# Nanobody replacements against a Planctomycetaceae bacterium cupin

Target cupin: MALGPVDKTKCTHRTIFPGVDIYTKAGNEMMVSLVEFQPGAVVEEHEHPHEQVGTVVQGRARFIVDGVENVLGPGDMYVIPGGVRHKVVALDEPVTAFDVFHPIREDYL

Starting nanobody, numbered sequentially like the target: DVQLVESGGGLVQPGGSLRLSCAASESISSIDGMAWYRQGPGEQRELVAVIFDRGNTNYADSVKGRFTISRDNAKNMVYLLMSNLRPEDTAVYYCNRQGEKPWGQGTQVTVSS

This is the structural model for those sequences.
Amino acid sequence: MALGPVDKTKCTHRTIFPGVDIYTKAGNEMMVSLVEFQPGAVVEEHEHPHEQVGTVVQGRARFIVDGVENVLGPGDMYVIPGGVRHKVVALDEPVTAFDVFHPIREDYL
Amino acid sequence: DVQLVESGGGLVQPGGSLRLSCAASESISSIDGMAWYRQGPGEQRELVAVIFDRGNTNYADSVKGRFTISRDNAKNMVYLLMSNLRPEDTAVYYCNRQGEKPWGQGTQVTVSS
Repeated sequence: MALGPVDKTKCTHRTIFPGVDIYTKAGNEMMVSLVEFQPGAVVEEHEHPHEQVGTVVQGRARFIVDGVENVLGPGDMYVIPGGVRHKVVALDEPVTAFDVFHPIREDYL
Repeated sequence: DVQLVESGGGLVQPGGSLRLSCAASESISSIDGMAWYRQGPGEQRELVAVIFDRGNTNYADSVKGRFTISRDNAKNMVYLLMSNLRPEDTAVYYCNRQGEKPWGQGTQVTVSS
């Protein structure tokens, strides 16, 4: 179990869609995920049972959550309840987002 | 649904050039972002280049400086001009609206001596 500071070198790295990379680390109950998008990269529409909350750290992305579209930028936050379909489209600059999942996504371990 | 058909692939020697074409079945003038992706043997699909409706572009680092994406809205075409091709560029190339299904059949590019 990770305690104290965690940087990307201590995370599990995955490319989850073309141009989308995540860096994850689990605690006891929740998982953090730093998400990096190349400009124009897409998290294709999907769903998962885990509740996902987060914020955009850098750049701007179109979030389509349960069919409702909003463009989010740095400091904007989002809540995606478990089972809700969602898609994210990075606009024309790199996007960094920070997510928390509960429960832990075991597929990202 | 916009249908996208890729063409222009082929066999080329290292250092050579190809221009790929993507024909759309409907107007693309209002579409925000058109992209080329590629998938090599046994690899995951990767994002190669994107052109946005304002004309700005983005390229994967592996192709930056060698590939040029462009669009001709009057002809409903998106192009990928590939120069200084390398064996690592061998892949099926796909045109797509930022990950929207369904994916086309793609066009095979093979770079070998």

All structures and changes in binding described here are computed, not measured.

## Round 1: V50L + F52G + N56S

Q: Does this variant improve predicted binding?

A: No, it is a large regression, with no reliable pose. In the starting CDR2, V50 touches target G40, F52 covers target P39, G40, L91 and D92, and N56 hydrogen-bonds to D92. Losing the ring plausibly hurts, though three replacements share the blame.

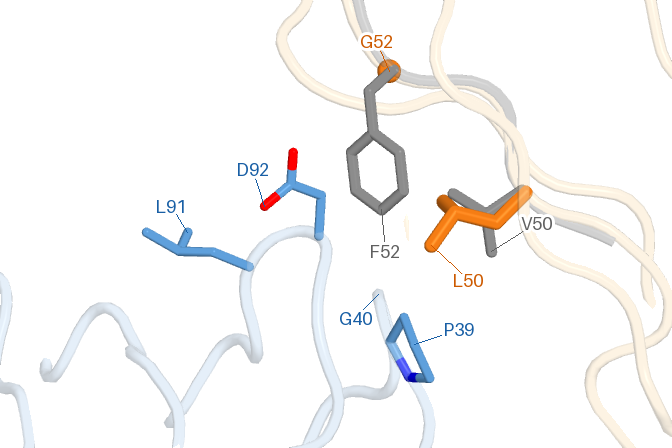
F52G and V50L overlaid on the earlier pose by target P39, G40, L91 and D92 (old side chains gray, new orange, target blue). These views use one predicted model apiece and draw its polar contacts as dashes; the text follows the consensus of the predictions, so the two can differ.

## Round 2: R54K + Q98Y

Q: Where does this variant land relative to the best design so far?

A: Below it, in the prediction. CDR2's K54 keeps arginine's salt bridge to target D92 and adds E93, but nears the like-charged R60. In CDR3, Y98 meets target G40, L91 and R62, where glutamine only grazed the surface. The pose shifts, and framework Y37, R45 and L47 leave target P18, perhaps outweighing the gains.

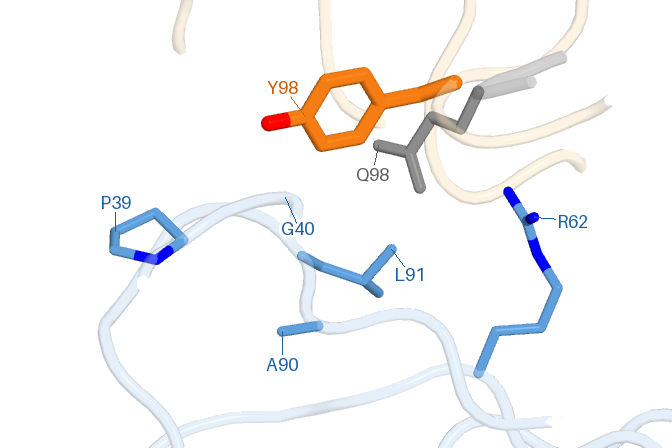
Q98Y by target G40, R62 and L91, with the old binder overlaid on the new pose.

## Round 3: D32Y + V50N

Q: Does this pair make the nanobody a weaker binder?

A: Yes, far weaker by prediction, and its placement is uncertain. Tyrosine cannot reproduce the salt bridge from CDR1's D32 to target R62, and asparagine puts an amide where valine touched target G40. Either could be costly.

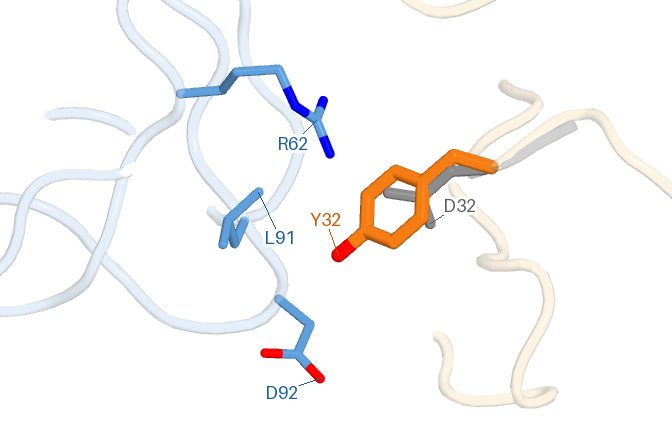
D32Y overlaid on the earlier pose by target R62, L91 and D92.

## Round 4: N56T + Q98F

Q: If built, would this variant beat the best design so far?

A: Probably not; they are predicted to be about even. T56 touches target D92 without asparagine's hydrogen bond, while F98 reaches target G40, V89 and R62. The pose again shifts off target P18, so gains and losses may cancel. The starting design stays.

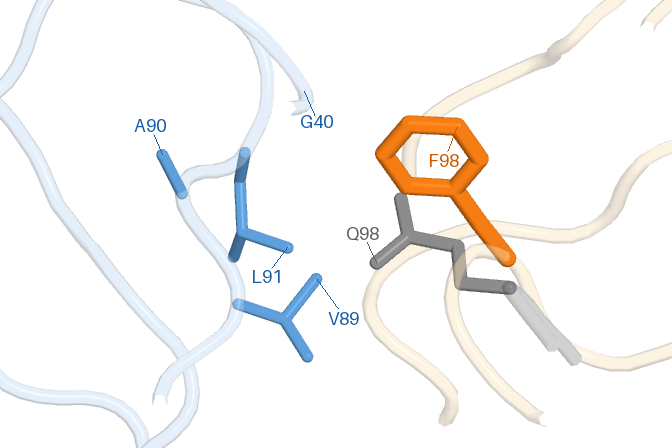
Q98F by target G40, V89 and L91, with the old binder overlaid on the new pose.

## Round 5: E100G + K101E

Q: Is this pair likely to make the binder stickier?

A: No, the prediction is much less sticky, with no dependable pose. CDR3's E100 and K101 only brush target K87 and E44, respectively, but each faces an opposite charge. Removing one charge and reversing the other may spoil that match.

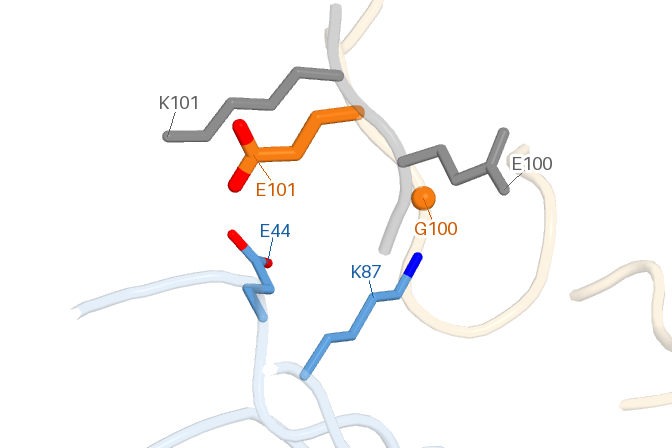
E100G and K101E overlaid on the earlier pose by target E44 and K87.

## Round 6: V50T + R54N

Q: Does this variant improve predicted binding?

A: Yes, and it becomes the best design so far. Threonine, shaped like valine but bearing a hydroxyl, sits more lightly against target G40 and grazes P39. N54 trades the salt bridge with target D92 for a hydrogen bond. These contacts do not readily explain the gain.

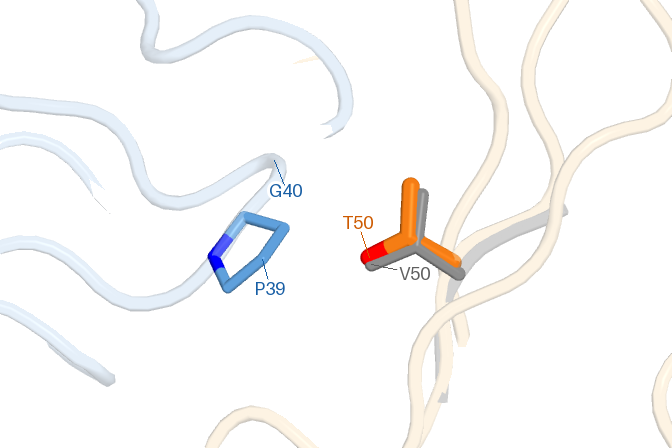
V50T by target P39 and G40.

## Round 7: N58I + G99P

Q: Where does this variant land against the best design so far?

A: Far below it in the model, without a trustworthy pose. CDR2's N58 rests against target P39, and CDR3's G99 skims target V42 and E44. Branched isoleucine may fit poorly, or proline may forbid a backbone shape that glycine allows.

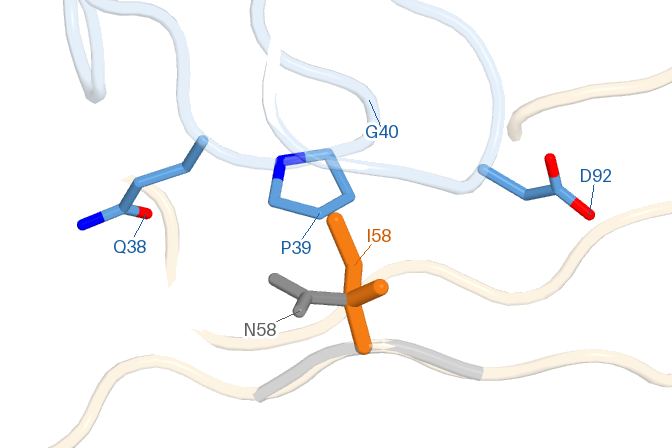
N58I overlaid on the earlier pose by target Q38 and P39.

## Round 8: N58Y + K101N

Q: Does this pair weaken binding?

A: Yes, the predicted loss is large. Y58 keeps the contact with target P39 and adds packing and a hydrogen bond to Q38, while N101 loses lysine's faint contact with target E44. The lost charge may matter, but the contacts hardly explain so steep a drop.

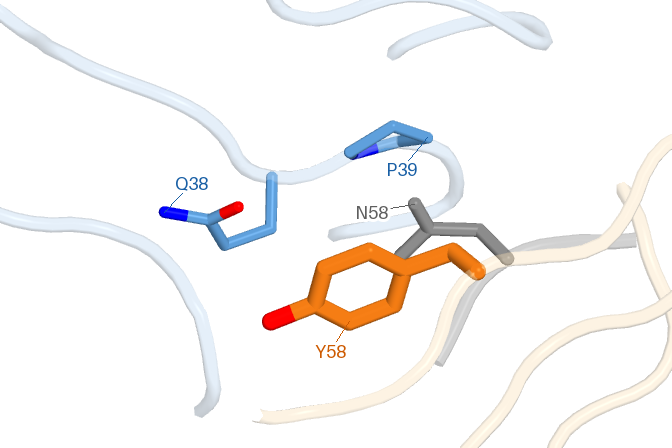
N58Y by target Q38 and P39.

## Round 9: N58K + G99T

Q: If built, would this variant beat the best design so far?

A: Probably not; it is predicted to fall far short, with no settled pose. Lysine brings length and charge beside target P39, and threonine restricts the binder's flexible position 99. As in round 7, the two effects cannot be separated.

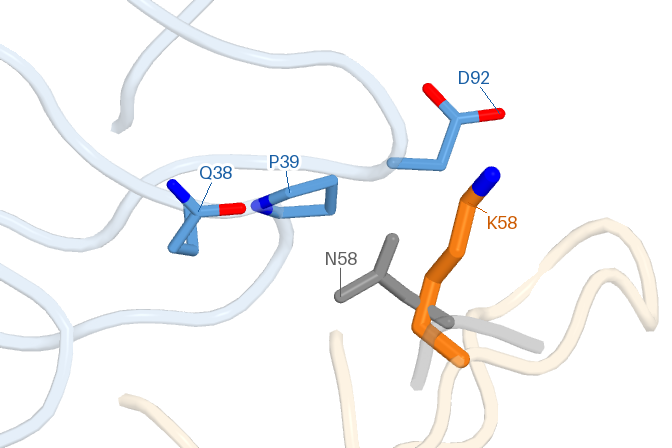
N58K by target Q38, P39 and D92.

## Round 10: D32E + N58G

Q: Is this pair likely to make the binder stickier?

A: Yes, it is predicted to be stickier and is carried forward. The longer E32 keeps the salt bridge to target R62, while G58 hardly reaches target P39. Binder L47 gains packing and a backbone hydrogen bond with target Q38, and T50 bonds to the target's P39 backbone, although binder Q98 loses a backbone bond to target K87. Removing the side chain at 58 may let its neighbours settle closer.

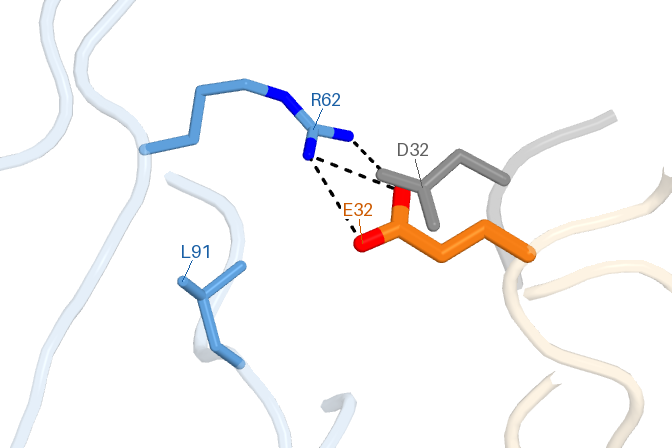
D32E by target R62 and L91.

## Round 11: N56S + Y59F + Q98L

Q: Does this variant improve predicted binding?

A: Yes, and all three replacements are kept. S56 preserves both the hydrogen bond and the packing with target D92. CDR2's F59, like tyrosine, only grazes target Q38. L98 exchanges glutamine's hydrogen bond to the target's G40 backbone for nonpolar contact there. That is the clearest change, but its contribution is not isolated.

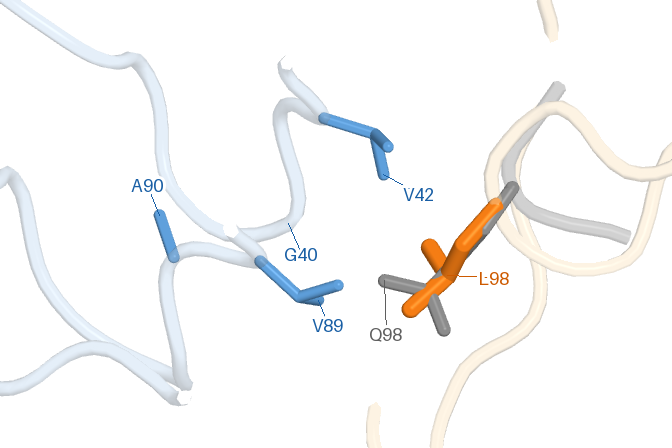
Q98L by target G40, V42, V89 and A90.

## Round 12: T50V + F59Y

Q: Where does this variant land against the best design so far?

A: Below it, as modelled. Valine touches target P39 but lacks threonine's hydroxyl for bonding to its backbone. Position 59 stays marginal, and a new bond from framework Q44 to the target's T15 backbone does not compensate. The missing hydroxyl is the likelier cause.

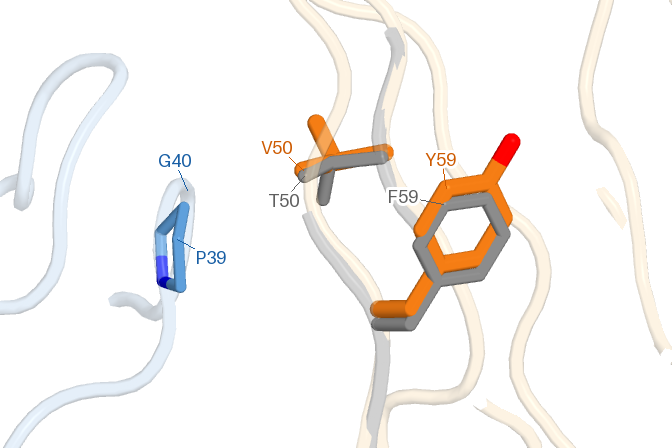
T50V and F59Y, with target P39 and G40.

## Round 13: F52L + F59R + L98S

Q: Do these replacements weaken binding?

A: Yes, the prediction is much weaker, and the pose is unresolved. Leucine lacks F52's broad face against target P39, G40, L91 and D92, serine shrinks the side chain touching G40, and arginine adds charge near target Q38. Reduced nonpolar contact is a plausible explanation.

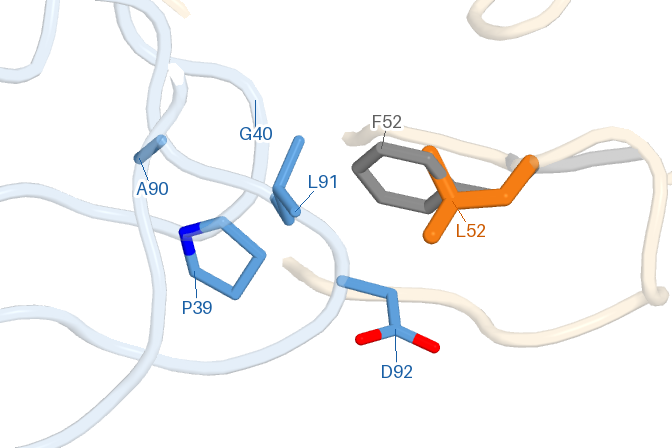
F52L overlaid on the earlier pose by target P39, G40, L91 and D92.

## Round 14: E32D + S56G

Q: If built, would this variant beat the best design so far?

A: Probably not; it is expected to fall short. D32 still pairs with target R62, but G56 loses serine's hydrogen bond and packing with target D92. That points toward position 56, though the shorter acid may contribute.

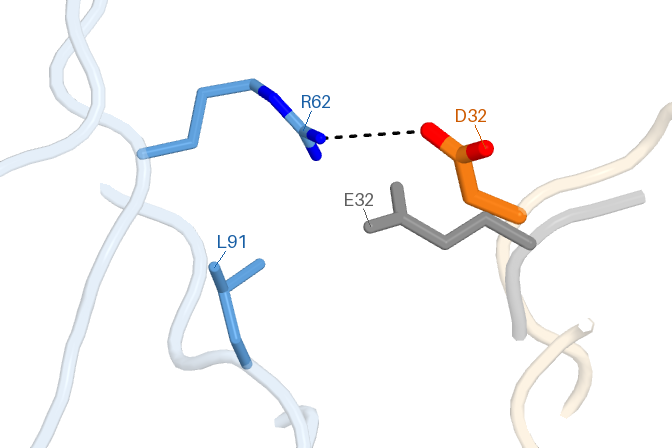
E32D by target R62 and L91.

## Round 15: G58R + F59I + L98K

Q: Are these replacements likely to make the binder stickier?

A: No, it is computed to be far less sticky, with no credible pose. Arginine restores bulk near target P39, isoleucine replaces the ring near target Q38, and lysine brings charge where leucine touched target G40. Crowding or a poorly solvated charge could be responsible.

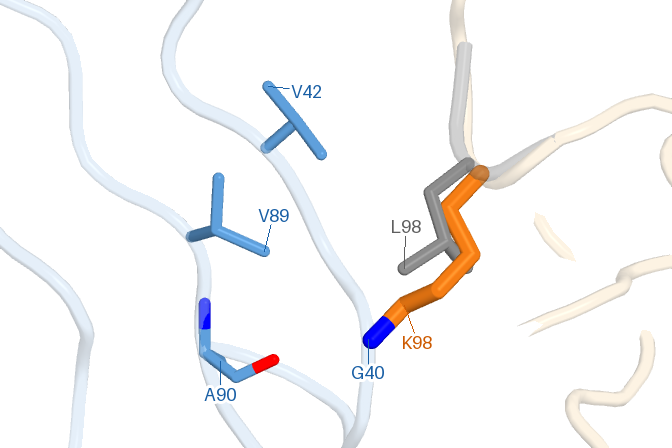
L98K overlaid on the earlier pose by target G40, V42 and V89.

## Round 16: T50S + N54P + L98R

Q: Does this variant improve predicted binding?

A: No, it regresses sharply and cannot be placed reliably. Serine retains a hydroxyl that might bond to target P39, but proline removes N54's hydrogen-bond donor to target D92 and constrains CDR2. Arginine again puts charge near target G40. No single cause stands out.

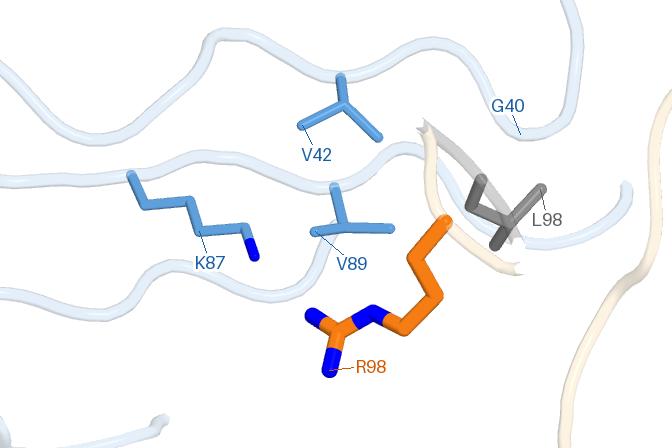
L98R overlaid on the earlier pose by target G40, V42, K87 and V89.

## What this target wants

The best design overall comes from round 11 and carries D32E + V50T + R54N + N56S + N58G + Y59F + Q98L. Its predicted binding is far better than the start's, and its modelled interface is well defined.

Final nanobody: DVQLVESGGGLVQPGGSLRLSCAASESISSIEGMAWYRQGPGEQRELVATIFDNGSTGFADSVKGRFTISRDNAKNMVYLLMSNLRPEDTAVYYCNRLGEKPWGQGTQVTVSS

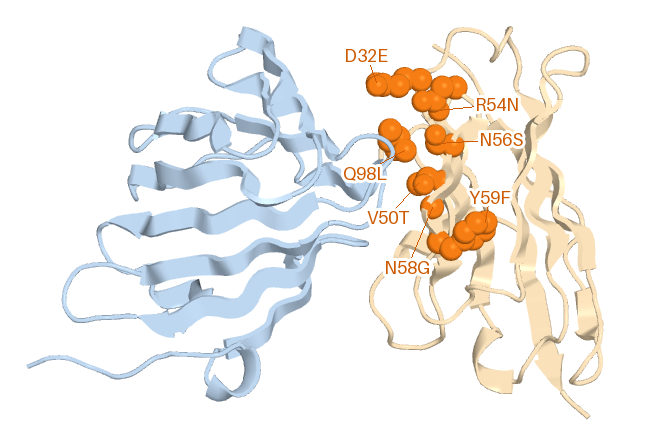
The final complex, with the target pale blue, the binder pale orange and changed side chains as orange spheres.

Every round combines replacements, so individual preferences are inferences. The predictions favor an aromatic ring at binder position 52 over target P39, G40, L91 and D92, leucine at 98 against target G40, and an acid at 32 facing target R62. They favor threonine at 50 for the target's P39 backbone, and small hydrogen-bond donors, N54 and S56, for target D92. Glycine suits binder position 58, and framework Y37, R45 and L47 supply the contact with target P18.

The predictions discourage shrinking binder F52, placing bulk at 58 or positive charge at 98, and disturbing G99, E100 or K101 in CDR3. Aromatic rings at 98 accompany a shift away from target P18, with no predicted gain.